Scientist: The target is an exo-alpha-sialidase from a Chloroflexota bacterium.

Target sequence: MRFGTTYFVTAYGTTPDGGRGYVFRSSDGGATWGYAAGIPDAALSVAFVTASRWLQVIVPGQSLETTGAGKTWHLDASDYSQAAPITPEVVFGDASTGYATVRGSIQRTEDGGAHWIMIHTPGVSQPG

Starting binder sequence: MKVRIIRAGIVDKTIYVEVELDDKIVELDLSLNGDTWTMRAKDDLDDDVLISVLEALIDFLESQ

Modelled complex:
């Protein structure tokens, strides 16, 4: 993820006993990299909303939020919900507008992740 | 702690890496997908060890 010359890489480690997640940051356009923060829930993707504001969407109805580039995290209220038992992929195009995708369903927020609306449903249920 | 990359190669979209960490060899498999890296370690490693290895690998792969 890129914000001018600030770049992010998320790294997830798979081990027999569980997962680990780390954020690495470059402030010089990718020329040098350093450890930035741990990911609170290694089962969830990180949505980089701005260079300092990141989210992990929790189903149902919450998000983990940092406004300090991962130094501290807190729970926010959110109306996000989904039927699928897997985590969504979440991406923001700017500080307000983001999309969450799971199994072809698409939801959109326009207020930074507090309220989400369904904008695409992938299809019709099969009979029987 | 000193991290030195001994060997790295690419096999079928997976990067394999051997890293010397103090006096032992650590082997990792990496999968790169845009800005998301996934790694698999054969042994359990502490967070500070994994972080140091991943930091060195990012710097290694971005250097020419």
């Amino acid at each position: 993820m890129r914000f001018g010359t600030t770049y992010f890489v998320t790294a997830y480690g798979t081990t027999p006993d569980g997962g680990r997640g780390y954020v690495f940051r470059s402030s010089d356009g990718g020329a040098t990299w350093g450890y930035a923060a741990g990911i609170p829930d290694a089962a969830l993707s990180v949505a980089f909303v701005t260079a300092s504001r990141w989210l992990q969407v929790i189903v149902p109805g919450q998000s983990l939020e940092t406004t300090g580039a991962g130094k501290t995290w807190h729970l926010d209220a959110s109306d996000y919900s989904q039927a699928a038992p897997i985590t969504p992929e979440v991406v923001f195009g700017d500080a307000s507008t983001g999309y969450a995708t799971v199994r072809g369903s698409i939801q959109r927020t326009e207020d930074g992740g507090a309220h989400w609306i369904m904008i695409h449903t992938p299809g019709v249920s099969q009979p029987g | 702690m000193k991290v030195r990359i001994i060997r790295a190669g690419i096999v079928d979209k997976t990067i394999y890496v051997e890293v010397e960490l103090d006096d032992k060899i650590v082997e990792l498999d990496l999968s790169l997908n845009g800005d998301t890296w996934t790694m698999r370690a054969k042994d359990d490693l502490d967070d500070d060890v994994l972080i140091s290895v991943l930091e060195a690998l990012i710097d290694f792969l971005e250097s020419q």

Colleague: All structures and binding effects here are computed, not measured.

Scientist: The first mutant is R40S/L45K/D59M. Binder R40 grazes target T14, L45 hydrogen-bonds through its backbone to target R20, and D59 bonds to the backbone of target W33. What happens to predicted binding?

Colleague: It goes down, so the starting design remains the baseline. No reliable pose emerges, leaving the cause unclear, though methionine cannot replace aspartate's hydrogen bond.

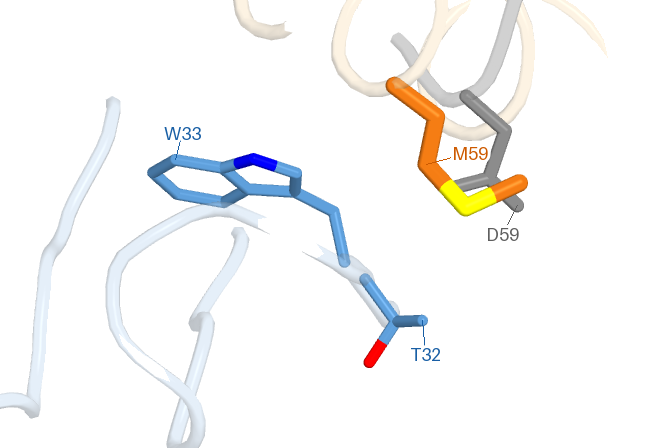
D59M near target T32 and W33, with the old side chain gray, the new one orange and target residues blue. Throughout, dashed lines are the polar contacts of just the one model drawn; a bond that most other predictions lack is treated as absent in the text.

Scientist: Next is W37I/E55L. Binder strand residue W37 rests on target V9 and A11 and pairs backbones with T10 and Y12. Helix residue E55 lies against target F24 and G34 and bonds to Y35's backbone. Where does this land relative to the baseline?

Colleague: Above it in the predictions, and both substitutions carry forward. I37 keeps tryptophan's contacts, while L55 trades the hydrogen bond for packing on target W33. Isoleucine suits strands and leucine suits an aromatic patch, so either could be responsible.

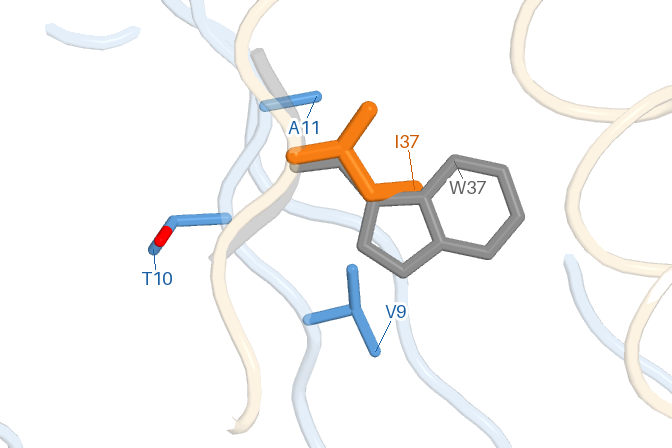
W37I beside target V9, T10 and A11.

Scientist: Binder loop residue D46 only brushes target R20. After D46S, is the binder predicted to attach better?

Colleague: No, about as before, and the baseline stands. Serine also just brushes R20, suggesting that this negative charge contributes little.

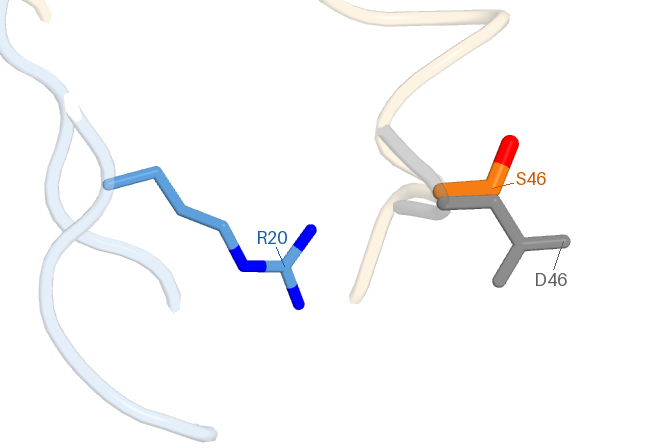
D46S near target R20.

Scientist: In the binder helix, L54 sits against target A11, Y22 and F24, and I58 against F24 and W33. Does binding get worse or better with L54F/I58W?

Colleague: Worse, most likely, so neither is kept. F54 retains leucine's partners, but W58 loses F24, and binder I37 and M39 come away from target V9 and G13. The larger rings may crowd the neighboring strand.

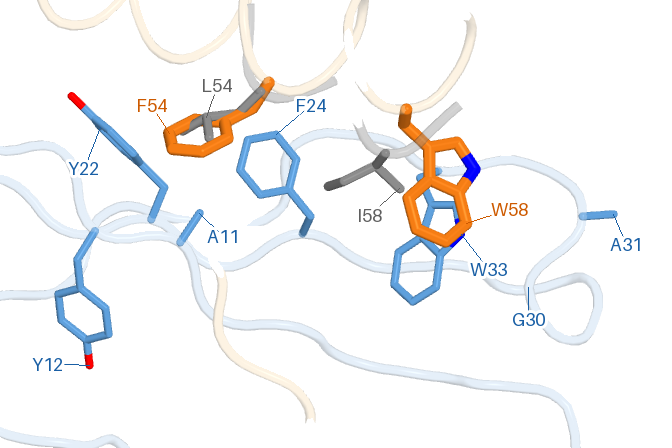
L54F and I58W with target A11, Y22, F24 and W33 among the residues drawn.

Scientist: Binder I51 nestles against target Y22, F24 and Y35, while D46 and D59 skim target R20 and W33 respectively. What happens to binding with D46E/I51N/D59L?

Colleague: It is predicted to fall sharply, so we keep the baseline. E46 stays peripheral and L59 settles on W33, but N51 reaches only F24. A polar amide among aromatic rings is a plausible culprit, though it isn't tested alone.

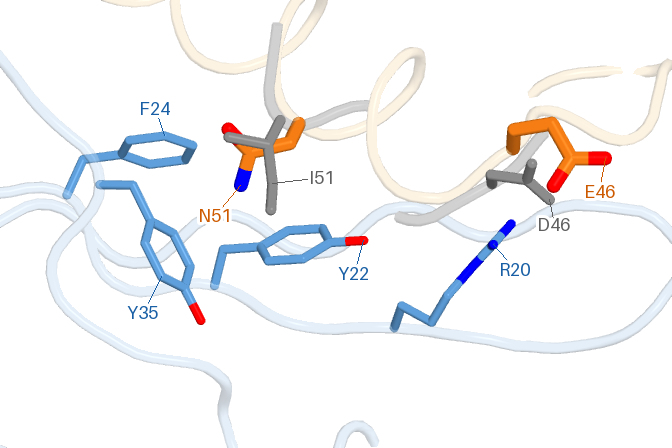
I51N and D46E with target R20, Y22, F24 and Y35.

Scientist: Binder strand residue R40 makes only glancing contact with target T14. Where does R40H land?

Colleague: On par in the predictions, so arginine stays. Histidine hardly reaches T14 either, suggesting that this side chain does little at the interface.

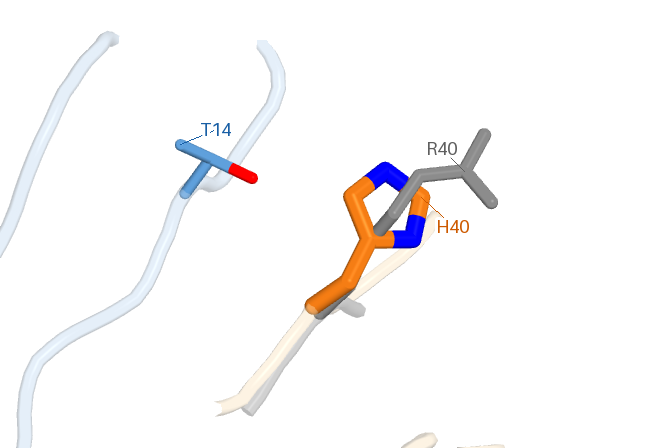
R40H near target T14.

Scientist: Now A41S/L45F/L54E. The backbones of binder A41 and L45 bond to target T14 and R20 respectively, and L54 covers target A11, Y22 and F24. Should this mutant attach better?

Colleague: No, it is expected to attach far less well, and it is discarded. There is no trustworthy pose to inspect, but burying glutamate's charge in that hydrophobic patch could be costly.

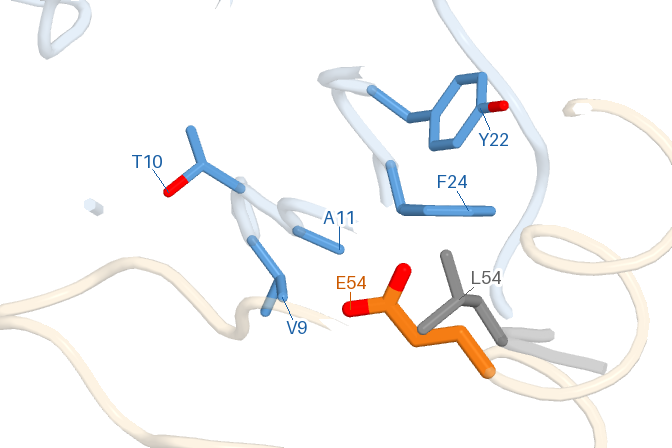
L54E, laid onto the earlier design's pose, near target A11, Y22 and F24.

Scientist: Binder helix residue L50 leans on target R20 and Y22. Does L50Q make binding worse or better?

Colleague: Better, most likely, and it becomes the baseline. Q50 packs against Y22 only, while binder L45 exchanges its bond to target R20 for contact with T15. Glutamine may suit this more polar edge, although the contacts don't clearly explain the gain.

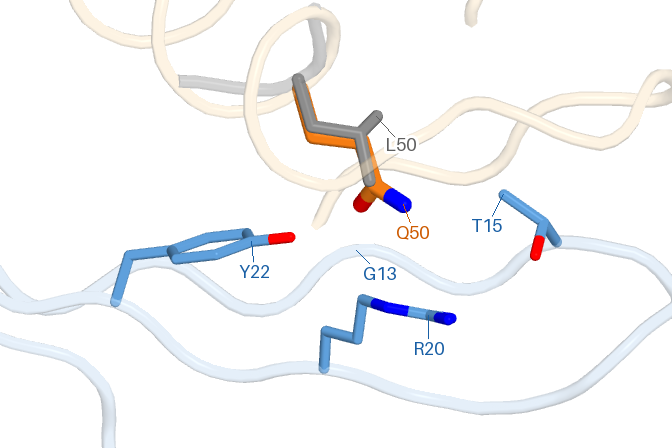
L50Q among target G13, T15, R20 and Y22.

Scientist: Binder K24, on another strand, has no lasting target contact. Helix residue D47 forms a salt bridge with target R20 and both packs against and hydrogen-bonds to Y22. What happens with K24R/D47E?

Colleague: Predicted binding goes up, and both are adopted. R24 remains off the interface, and E47 keeps only the Y22 packing. Binder Q50 now hydrogen-bonds to target Y22 and T14's backbone, while binder M39 and A41 lose their backbone bonds to T14. Q50's new bonds may outweigh those losses.

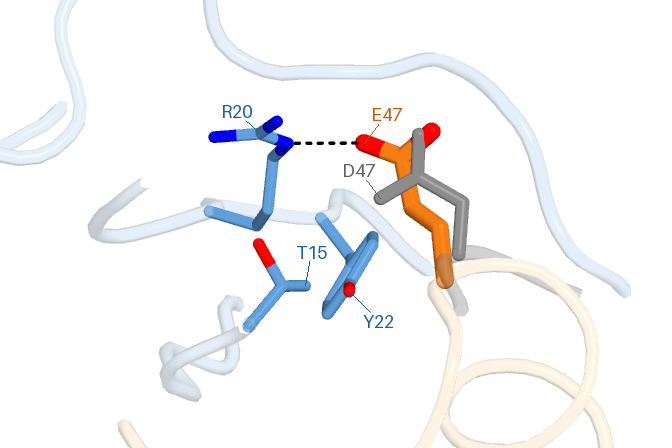
D47E with target T15, R20 and Y22.

Scientist: Then Q50L/I58M/D59Q. Binder Q50 makes those two bonds, I58 contacts target V9, F24 and W33, and D59 skims W33. Where does this mutant land?

Colleague: Far below the baseline in the predictions, so it is dropped. M58 keeps isoleucine's partners and Q59 stays marginal. L50 still touches target Y22 but loses both hydrogen bonds, which may explain part of the fall, even though binder E47 gains one to Y22.

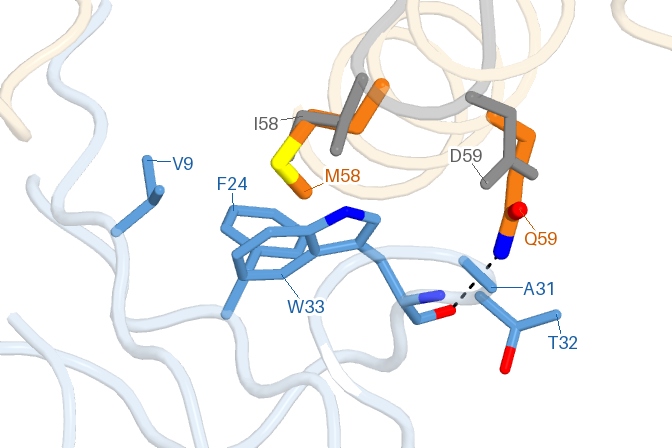
I58M and D59Q near target V9, F24 and W33.

Scientist: Binder Q50 bonds to target T14 and Y22, and E62, near the helix end, rests on target W33. Is attachment predicted to improve after Q50D/E62L?

Colleague: No, it weakens greatly, and the baseline holds. D50 keeps Y22 and gains a salt bridge with target R20, but loses T14. L62 still rests on W33, while binder I58 loses target V9. Stripping water from aspartate may cost more than the bridge repays, though L62 could also be responsible.

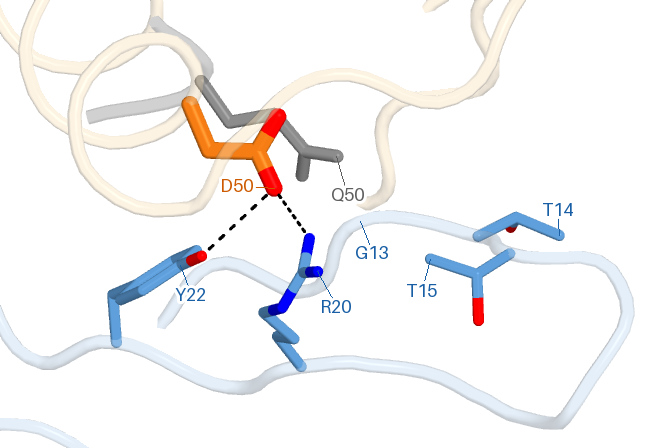
Q50D with target T14, R20 and Y22 among the residues drawn.

Scientist: Q50R/I58A replaces that same hydrogen-bonding glutamine and the binder isoleucine covering target F24 and W33. Worse or better?

Colleague: Much worse, most likely, and neither carries forward. The prediction settles on no convincing pose. Arginine might be repelled by target R20, and alanine would leave the rings less covered.

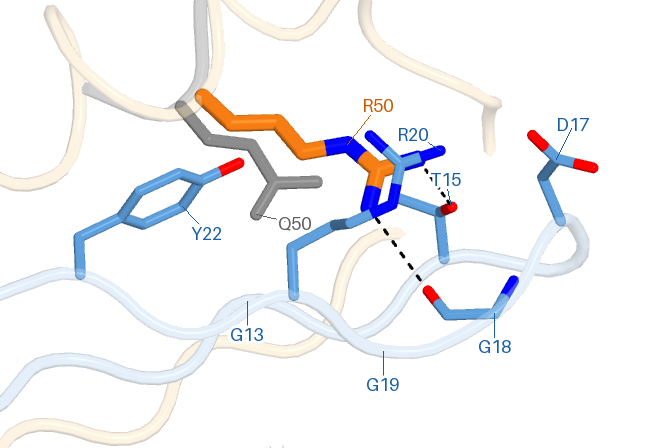
Q50R near target T15, D17, R20 and Y22.

Scientist: Binder loop residue D35 hydrogen-bonds to the backbone of target M1 and pairs backbones with T10. What happens with D35F?

Colleague: Binding likely goes down, so aspartate stays. F35 keeps the T10 pairing but only packs against M1. Binder M39 and A41 regain their bonds to target T14 as Q50 loses its own. With just one substitution, aspartate's lost hydrogen bond is a reasonable explanation.

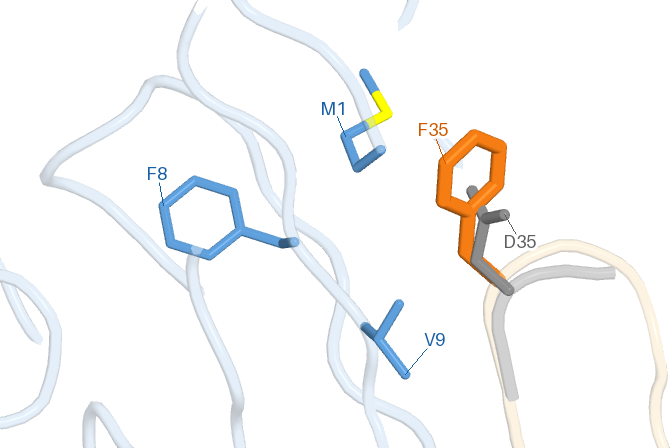
D35F beside target M1, F8 and V9.

Scientist: Next is Q50M/I51F/L54E. All three binder residues touch target Y22, and I51 and L54 also cover F24. Where does it land?

Colleague: Far below the baseline by prediction, without a dependable pose, so it is set aside. Both mutants containing L54E fare this way, consistent with a penalty for buried charge, but each has other substitutions too.

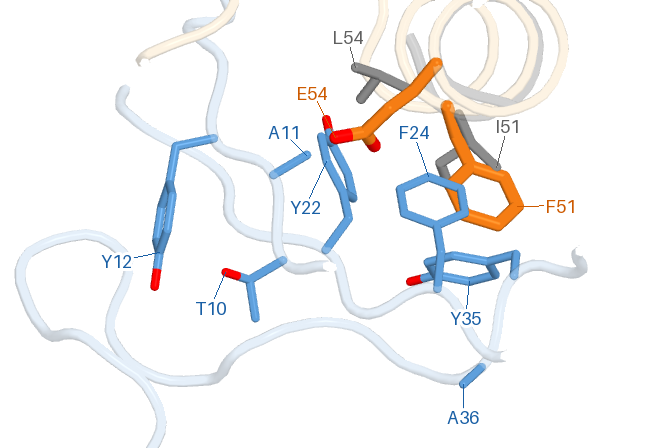
L54E and I51F, laid onto the earlier design's pose, near target A11, Y22, F24 and Y35.

Scientist: The binder's own T14, on a strand, and V53, in the helix, make no consistent target contact, while E62 rests on target W33. Does T14D/V53I/E62A attach better?

Colleague: Yes, it is predicted to, and it becomes the baseline. D14 and I53 stay off the interface, and A62 just grazes target G30 and W33. Binder M39 and A41 recover their backbone bonds to target T14, Q50 gives its own up, and binder D44 bonds to target D17's backbone. Fuller strand pairing may help, but no single substitution can be credited.

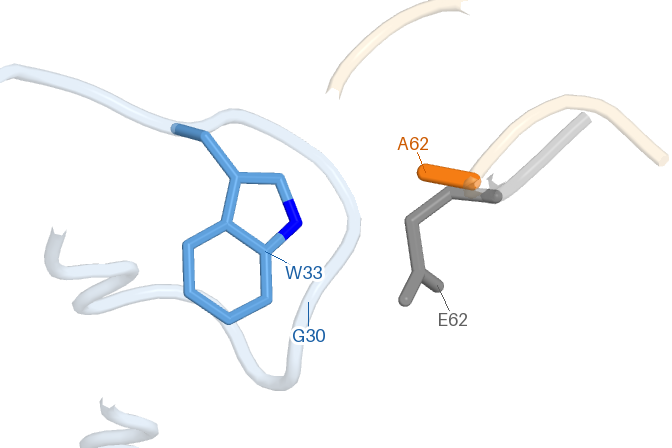
E62A near target G30 and W33.

Scientist: Binder I37 lies on target V9 and A11 and pairs with T10 and Y12, while L45 touches target T15. Does binding get worse or better with I37N/L45V?

Colleague: Far worse, most likely, so the baseline is unchanged. N37 loses its packing and backbone pairing, V45 has only faint contacts, and binder D35 and T36 lose their bonds to target T10. Asparagine, polar and poorly suited to strands, may loosen this end of the sheet.

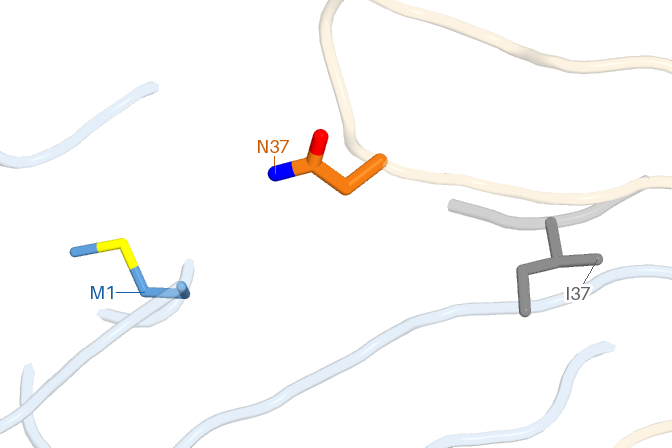
I37N near target M1, with the old binder laid onto the new pose.

Scientist: Which design is best overall?

Colleague: The one combining T14D/K24R/W37I/D47E/L50Q/V53I/E55L/E62A. It is predicted to bind far better than the start, with a confidently modelled interface.

Final binder sequence: MKVRIIRAGIVDKDIYVEVELDDRIVELDLSLNGDTITMRAKDDLDEDVQISILLALIDFLASQ

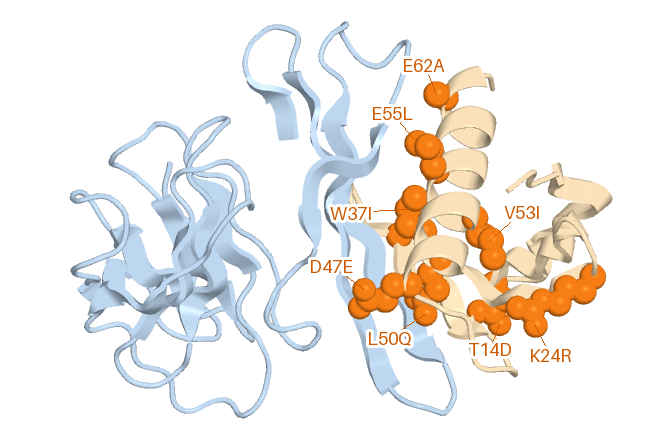
The final complex, with the target pale blue, the binder pale orange and side chains differing from the start as orange spheres.

Scientist: So what does this target want from a binder?

Colleague: The predictions favor a strand and a helix working together. Binder positions 35, 37, 39 and 41 pair backbones with target T10, Y12 and T14, helped by aspartate at 35 and a hydrophobic side chain such as isoleucine at 37.

On the helix, they favor medium aliphatic side chains at 51, 54, 55 and 58, covering target Y22, F24, W33 and Y35. The polar edge suits glutamine at 50, bonding to Y22, and an acidic residue at 47, where glutamate forms a salt bridge with target R20 in the final model. Binder positions 40 and 46 tolerate the substitutions tried alone, and 62 can be small.

The predictions argue against losing aspartate at 35. Since the other evidence comes from combined substitutions, they argue more tentatively against polar residues at 37 or 51, charge at 50 or 54, bulky rings at 54 and 58, and a very small side chain at 58.